The target is an ImmA/IrrE family metallo-endopeptidase from Ruminococcus.

Target sequence: MDSAELRNFAEGRDIIVIDGKLRNEQKSISISDRGQCAIVVDSKKIATRAEETVIMAHELGHCETGAFYNERTLELRSRMEFRADKWAIKKLVTEDELIEAFENGILEIWELAEFFGVTEDFMVKVCELYGYYNRVI

Starting minibinder sequence: SLKAKIEAEKNVKEFDAKVNAIIKKTRKDKSRSEEQQKDKVTFLKRLQDLLTAYYRNPAVPLPHIRVPPQN

Structure prediction before any mutation:
Amino acid sequence: MDSAELRNFAEGRDIIVIDGKLRNEQKSISISDRGQCAIVVDSKKIATRAEETVIMAHELGHCETGAFYNERTLELRSRMEFRADKWAIKKLVTEDELIEAFENGILEIWELAEFFGVTEDFMVKVCELYGYYNRVI
Amino acid sequence: SLKAKIEAEKNVKEFDAKVNAIIKKTRKDKSRSEEQQKDKVTFLKRLQDLLTAYYRNPAVPLPHIRVPPQN
């Protein structure tokens, strides 16, 4: 699943996606109010299609799970980020798809990342969530 | 600085233009009830206010936020 398909998913969920400049090193933001959600993406700060895919899935994870926090609730950040990442992992790489990739001889993190069209850092998170970290060097 | 303020206002203007275009599209969209349409326009206007404040205040960036309640 790629960024274009995720943008189509967002449209089907009535989630607003806006391409716009963000301050500092911020690449994306999600904003929620009363069951509505918007995502702002700074595409000029995003280096690769794989990175854009991961960012889109991550922000959709915030929208779909209600995993939000602000400057007054920063103690929640770790849990909310994990909740968004968990949703993104399950959306981009099912456990069945990962097992099928292993059965086809796709075993290294860089190979899996290339095969699924995601970043290597994200692929490590995928393997950790499904409990396959020790099988991938 | 004056340069930072000019850049902030440029970003506000560009973002407002994009949100206004979405508002126009939303008002023309016949697939929604009047209530759903009104709710979405209300959200878009709140989003404009929030991002205007964001661009005008050099605060630490937050990757994800909730729109503050108006009560």
């Amino acid at each position: 699943m790629d960024s274009a398909e995720l943008r189509n998913f967002a449209e089907g969920r009535d989630i607003i996606v806006i391409d716009g400049k963000l301050r500092n090193e911020q690449k994306s933001i999600s904003i929620s109010d009363r069951g509505q959600c918007a995502i702002v993406v700074d595409s000029k700060k995003i280096a690769t299609r794989a990175e854009e895919t991961v960012i889109m899935a991550h922000e959709l994870g915030h929208c779909e799970t209600g995993a939000f926090y602000n400057e007054r609730t920063l103690e929640l950040r770790s849990r909310m980020e994990f909740r968004a990442d968990k949703w993104a992992i399950k959306k981009l790489v099912t456990e069945d798809e990962l097992i099928e990739a292993f059965e086809n001889g796709i075993l290294e993190i860089w190979e899996l990342a290339e095969f699924f069209g995601v970043t290597e850092d994200f692929m490590v998170k995928v393997c950790e969530l499904y409990g396959y970290y020790n099988r991938v060097i | 600085s004056l340069k930072a303020k000019i850049e902030a206002e440029k970003n506000v203007k560009e973002f407002d233009a994009k949100v206004n275009a979405i508002i126009k599209k939303t008002r023309k969209d016949k697939s929604r009830s009047e209530e759903q349409q009104k709710d979405k326009v209300t959200f878009l206007k709140r989003l404009q206010d929030l991002l205007t404040a964001y661009y005008r205040n050099p605060a630490v960036p937050l990757p994800h936020i909730r729109v503050p309640p108006q009560n």

Every structure and binding effect here is a model's prediction, and experiments might tell a different story.

## Design 1: Phe43 to Leu

We begin by changing the binder's Phe43 to Leu, and the modelled interaction gets weaker. From the second helix, phenylalanine lies against the target's Ile16, Asp33, Gln36, Cys37 and Ala38. Leucine keeps most of that patch but lets go of Ile16, which suggests that it is too small to span the site. The starting design remains our template, the best design so far, on which each substitution is made.

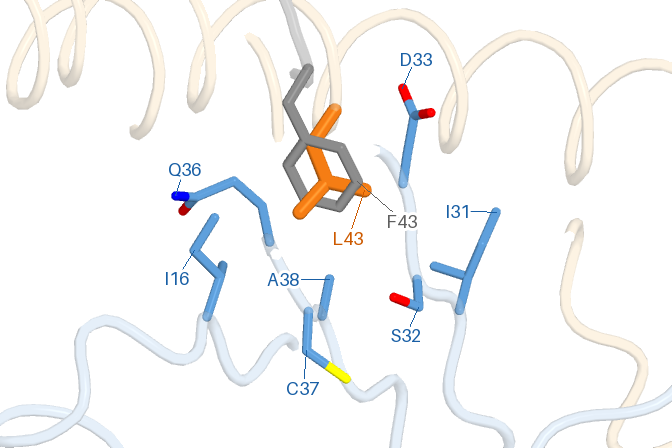
Phe43 to Leu, with the old side chain in gray, the new one in orange, and target residues including Ile16, Asp33 and Gln36 in blue. These views use one predicted model apiece and draw its polar contacts as dashes; the discussion ignores those that don't recur across predictions.

## Design 2: Phe43 to Ile

Changing Phe43 to Ile also ranks lower than the template. Of the target residues that the ring covers, isoleucine holds only Gln36. It is hydrophobic, but it branches close to the backbone and probably cannot spread across the surface as a flat ring does.

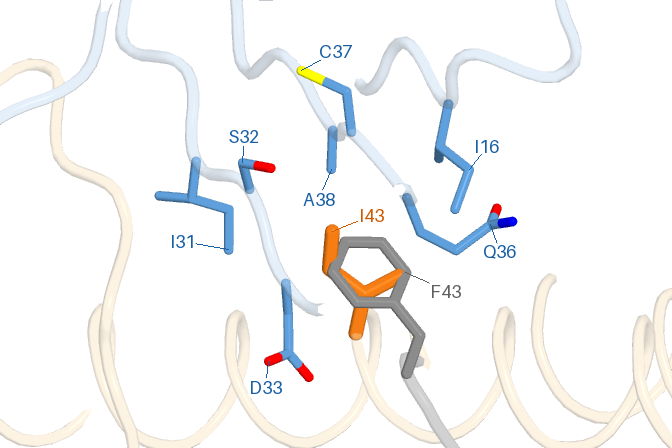
Phe43 to Ile, with target Ile16, Asp33, Gln36, Cys37 and Ala38.

## Design 3: Leu44 to Val

One position along the helix, Leu44 to Val leaves the ranking about where it was. Leucine rests against the target's Ile16, while the shorter valine only grazes it. The binder's Ile22 now meets Ile16, which may make up the difference. We keep leucine.

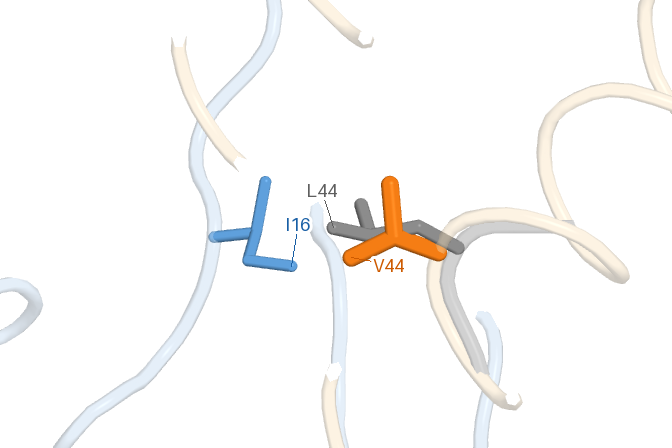
Leu44 to Val, beside target Ile16.

## Design 4: Phe43 to Leu and Leu62 to Tyr

Pairing Phe43 to Leu with Leu62 to Tyr gives a design that the calculation disfavors. Position 43 loses the target's Ile16 and Ala38. In a binder loop, Leu62 only brushes the target's Gln26, Ile29 and Glu71, and tyrosine brushes just Gln26. Since Phe43 to Leu already does harm alone, we cannot assign any blame to the tyrosine.

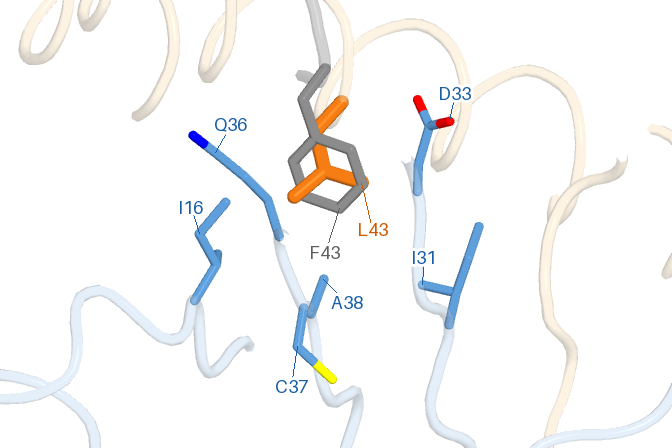
Phe43 to Leu, among target Ile16, Asp33, Gln36, Cys37 and Ala38.

## Design 5: Leu51 to Arg

With Leu51 to Arg, the design is inferior by the score. This leucine, on the second helix, has no lasting contact with the target, and arginine merely skims the target's Lys21 and Leu22. Meanwhile the binder's Tyr54 loses its hydrogen bond to the backbone of target Arg23. A long, charged side chain may unsettle its neighbors here without finding a partner of its own.

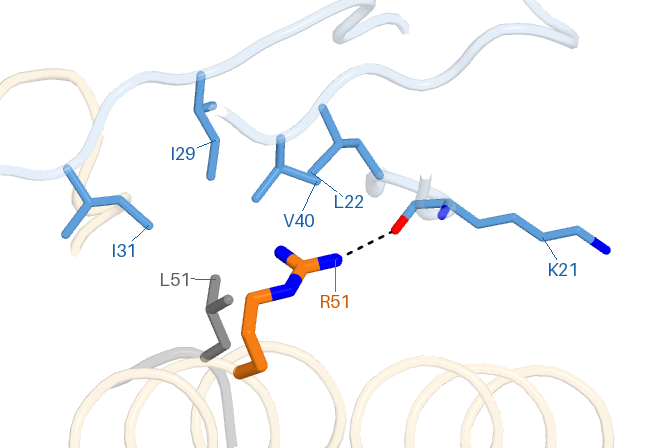
Leu51 to Arg, with target Lys21, Leu22, Ile29, Ile31 and Val40.

## Design 6: Tyr54 to Ser

Tyr54 to Ser, further along that helix, ranks about level with the template. Tyrosine leans on the target's Arg23 and hydrogen bonds to its backbone and to Gln26. Serine gives those up but forms its own hydrogen bond to Arg23, and the bond from the binder's backbone to Arg23 survives. The ring appears dispensable, though with no gain the template keeps it.

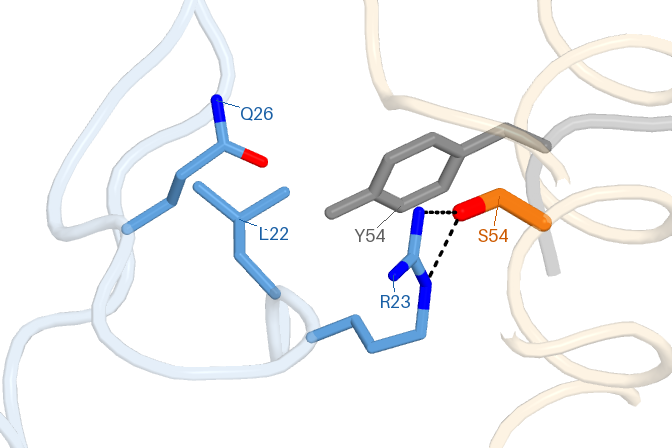
Tyr54 to Ser, near target Leu22, Arg23 and Gln26.

## Design 7: His64 to Tyr

Moving to the binder's strand, His64 to Tyr makes no appreciable difference to the modelled interaction. In this template, histidine has only glancing contact with the target's Ile29, Ser30 and Tyr69. Tyrosine is similarly loose against Ser30, Ile31, Ser32 and Phe68. Neither ring takes a firm hold, and histidine stays.

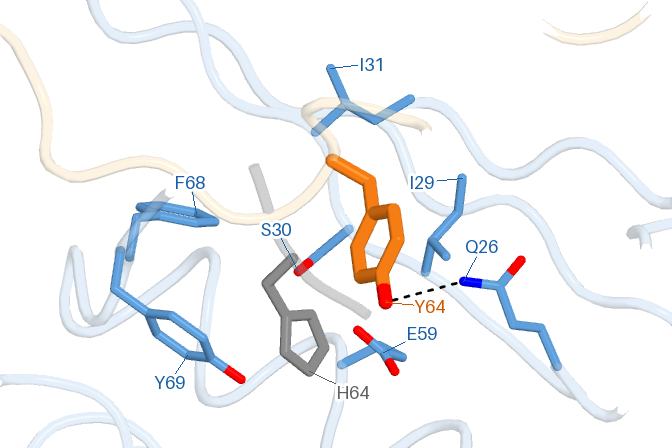
His64 to Tyr, with target Ile29, Ser30, Ile31, Phe68 and Tyr69.

## Design 8: Lys40 to Arg

Back on the second helix, Lys40 to Arg is neither favored nor disfavored. Lysine forms a salt bridge with the target's Asp14, whereas arginine hydrogen bonds to that residue's backbone. Both lie against target Ile16. It looks like an even trade between long, positive side chains, and we retain lysine.

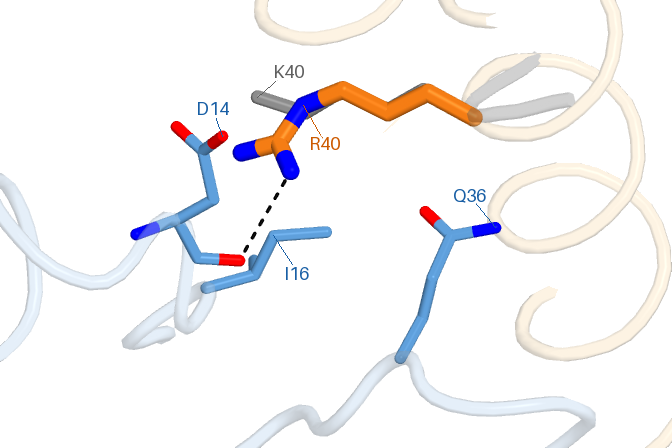
Lys40 to Arg, beside target Asp14, Ile16 and Gln36.

## Design 9: Leu47 to Tyr

When we change Leu47 to Tyr, the modelled interaction weakens. Either residue reaches from the second helix to the target's Ile31 and Ala38, so the contacts alone do not explain the drop. One possibility is that a rigid ring with a polar hydroxyl fits this hydrophobic spot poorly.

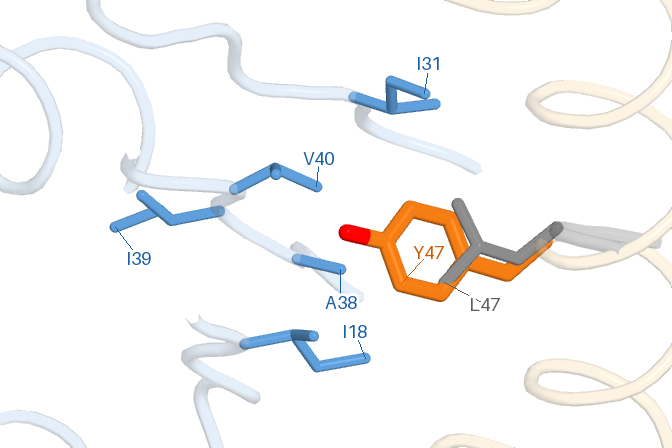
Leu47 to Tyr, among target Ile18, Ile31, Ala38 and Val40.

## Design 10: Leu47 to Met

At the same position, Leu47 to Met scores about the same as the template. Methionine preserves the contacts with target Ile31 and Ala38. It is nonpolar, flexible and close to leucine in volume, which may be why it is tolerated where tyrosine is not. Our template is still the starting design.

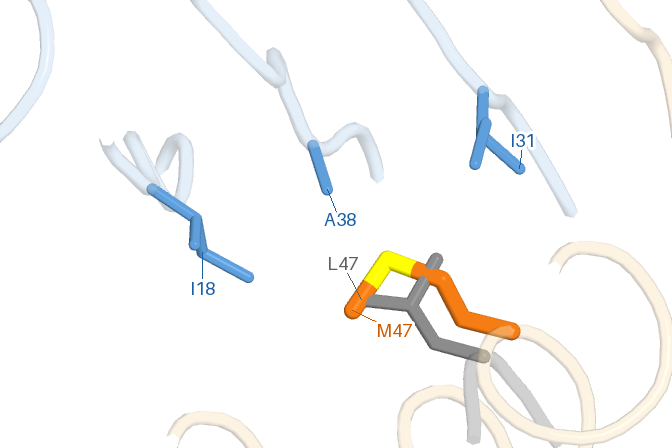
Leu47 to Met, with target Ile18, Ile31 and Ala38.

## Design 11: Ile65 to Tyr

In the binder's strand we change Ile65 to Tyr, and the modelled interaction gets stronger. Isoleucine sits against the target's Ile29 and Ile31. Tyrosine rests on Asn70 instead, and its backbone hydrogen bonds with the backbone of target Ser30 and Ser32. That is how neighboring strands pair in a sheet, so the benefit may come from better seating of the main chain. The backbone of binder Pro58 also gains a bond to target Arg23. This design becomes the template.

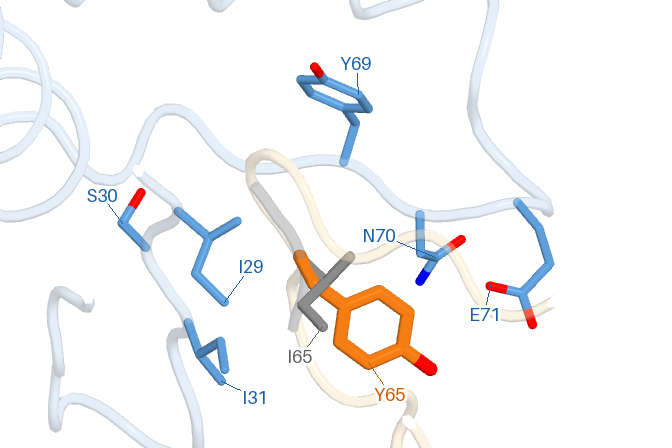
Ile65 to Tyr, with target Ile29, Ser30, Ile31 and Asn70.

## Design 12: Phe43 to Tyr and Leu44 to Phe

Together, Phe43 to Tyr and Leu44 to Phe rank far lower than the new template. Tyrosine keeps the target's Gln36 and hydrogen bonds to the backbone of Cys37, but gives up the rest of phenylalanine's broad footprint. Position 44 still meets target Ile16, while the binder's Lys40 loses it. Extra bulk at adjacent positions may crowd the patch, though we cannot separate the two effects.

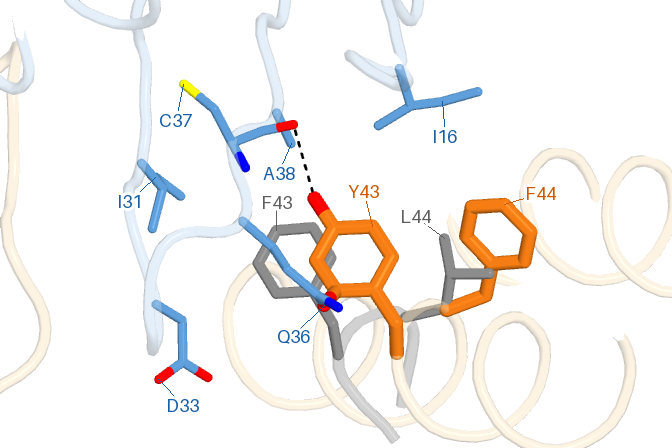
Phe43 to Tyr and Leu44 to Phe, with target Ile16, Asp33, Gln36 and Cys37.

## Design 13: Phe15 to Trp and Phe43 to Thr

Combining Phe15 to Trp with Phe43 to Thr is strongly disfavored by the calculation. On the first helix, tryptophan keeps phenylalanine's contact with target Ile18. The small, polar threonine holds Asp33 and Gln36 but loses Ile16, Cys37 and Ala38. The binder also shifts on the target, and its Ile22, Lys40 and Leu47 each give up some packing. Losing the ring at 43 plausibly contributes, but this pair does not isolate it.

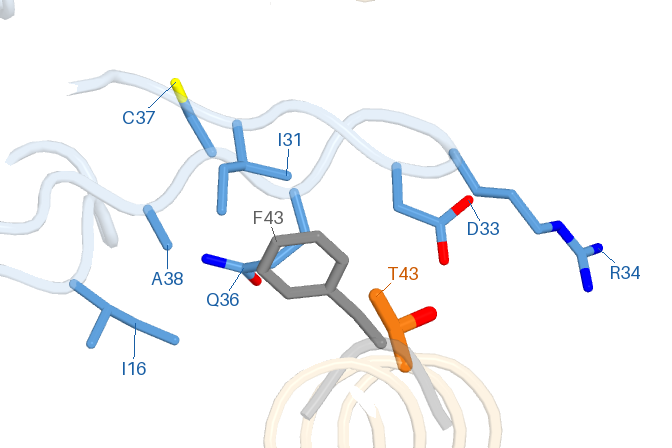
Phe43 to Thr, among target Ile16, Asp33, Gln36, Cys37 and Ala38.

## Design 14: Tyr54 to Trp

Tyr54 to Trp leaves the score essentially unchanged. Tyrosine's hydrogen bonds to the target's Arg23 and Gln26 disappear, and tryptophan makes only fleeting contact with Arg23. The binder's Pro58 and Val60 lose their backbone bonds to that arginine too, but its Tyr55 gains one and settles against it. That rearrangement may compensate. We keep Tyr54.

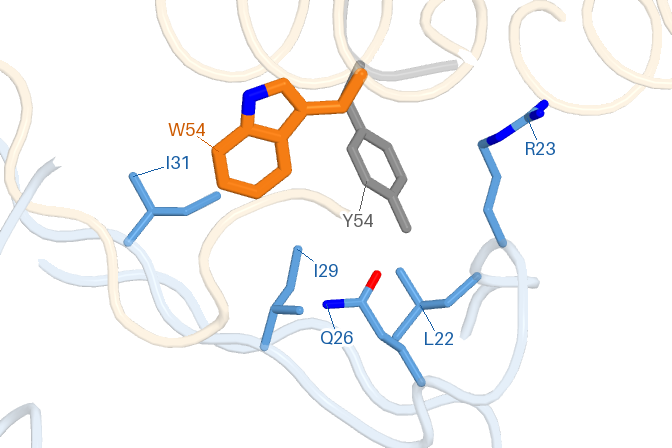
Tyr54 to Trp, near target Leu22, Arg23 and Gln26.

## Design 15: Pro63 to Glu

In the loop just before the binder's strand, Pro63 to Glu ranks higher. Proline only skirts the target's Ile29, Ser30 and Tyr69, while glutamate forms a salt bridge with Arg77 on a target helix. Pairing those opposite charges is the likely benefit, apparently outweighing the hydrogen bonds lost between binder Tyr54 and target Gln26 and between the backbones of binder Arg66 and target Tyr69. Glu63 joins Tyr65 in the template.

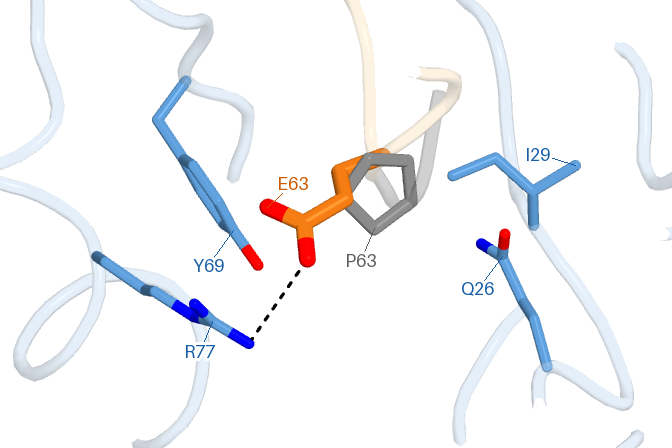
Pro63 to Glu, with target Gln26, Ile29, Tyr69 and Arg77.

## Design 16: Pro61 to His and Val67 to Leu

Pro61 to His and Val67 to Leu, in the loops flanking the strand, give a design that is superior by the score. Position 61 stays at the fringe, near target Arg23. Leucine keeps valine's backbone pairing with target Ser32 and its contact with Asp33, and also reaches the hydrophobic Ile31. Elsewhere, binder Tyr54 regains its bond to target Gln26. Leucine's longer reach is a plausible explanation, but neither substitution is tested alone. Both go into the template.

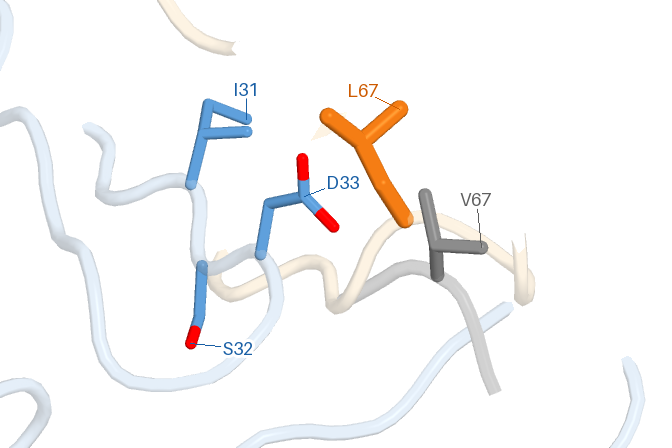
Val67 to Leu, beside target Ile31, Ser32 and Asp33.

## Design 17: Tyr55 to Asp

Near the end of the second helix, Tyr55 to Asp ranks on a par with the template. Tyrosine hydrogen bonds to the backbone of target Lys21, whereas aspartate just grazes Arg23, forming no salt bridge despite its charge. The binder's Glu7 loses its salt bridge with Lys21, but its Asn11 picks up a bond to that residue's backbone, perhaps offsetting the losses. Tyrosine stays.

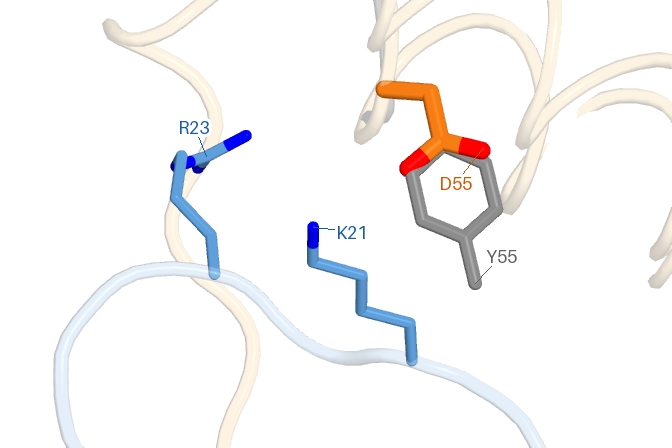
Tyr55 to Asp, near target Lys21 and Arg23.

## Design 18: Phe15 to Trp

On its own, Phe15 to Trp makes the modelled interaction weaker. Phenylalanine rests on the target's Ile18. Tryptophan keeps that, adds Gly20 and Val40, and hydrogen bonds to the backbone of Lys21. However, binder Leu47 loses target Ala38, so the larger ring may disturb the fit of the neighboring helix. Added contacts need not mean a better design, and we keep phenylalanine.

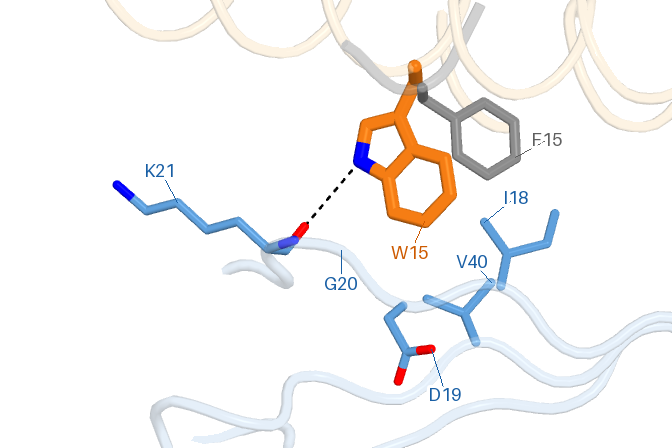
Phe15 to Trp, with target Ile18, Gly20, Lys21 and Val40.

## Design 19: Asp39 to Glu and Asn57 to Ile

With Asp39 to Glu and Asn57 to Ile, the calculation shows no real preference. Position 39, on the second helix, hydrogen bonds to target Gln36 through its backbone, which either acid can do. Position 57, in a loop, has only slight contact with target Arg23 before and after. Neither substitution is carried forward.

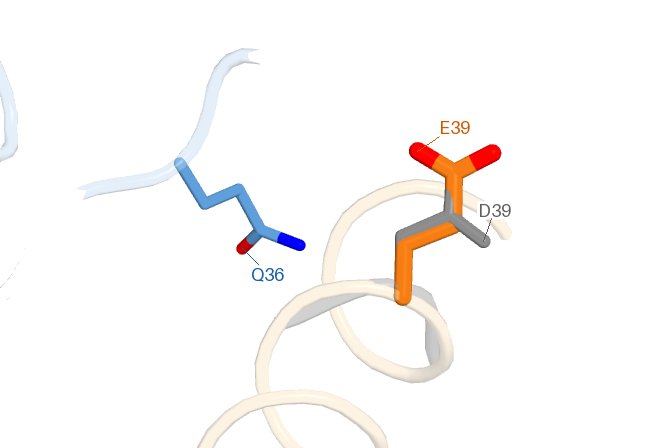
Asp39 to Glu, beside target Gln36.

## What this target wants from a binder

The best design overall is design 16, which carries Pro61 to His, Pro63 to Glu, Ile65 to Tyr and Val67 to Leu. It ranks far higher than the start, and its interface is predicted with confidence.

Final sequence: SLKAKIEAEKNVKEFDAKVNAIIKKTRKDKSRSEEQQKDKVTFLKRLQDLLTAYYRNPAVHLEHYRLPPQN

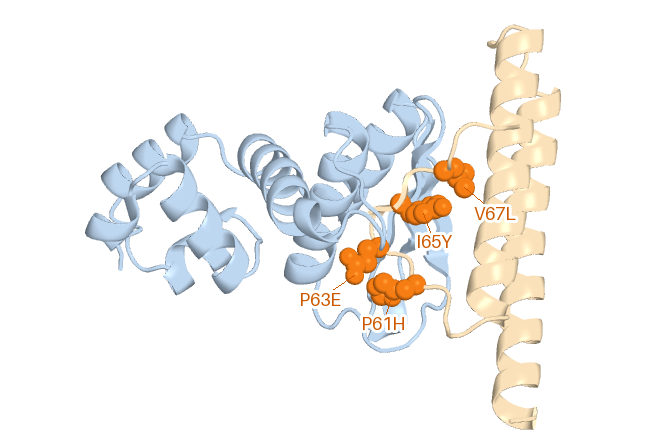
The whole final complex, with the target in pale blue, the binder in pale orange, and side chains that differ from the start as orange spheres.

On the binder's helices, the predictions favor a closely fitted hydrophobic face. Phe43 spans the target's Ile16 and the patch around Gln36, and every design that replaces it ranks lower. Position 47 suits leucine or methionine against target Ile31 and Ala38, and position 15 suits phenylalanine against Ile18. Around this face, binder Arg32 and Lys40 pair with target Asp14, and binder Glu7 with target Lys21.

Along the binder's strand and its flanking loops, the predictions favor backbone pairing with target Ser30 and Ser32. That goes with tyrosine at 65, glutamate at 63 facing target Arg77, and leucine at 67 against target Ile31, the last tested only alongside His61. In this setting the binder's His64, loosely engaged at first, hydrogen bonds to the target's Glu59, His62, Tyr69 and Glu81, so its earlier tolerance of tyrosine may no longer hold.

Binder positions 39, 40, 54, 55 and 57 accept the substitutions tried with little predicted effect, as does 44 with valine. What the predictions advise against is a smaller or more polar residue at 43, tryptophan at 15, tyrosine at 47 and arginine at 51.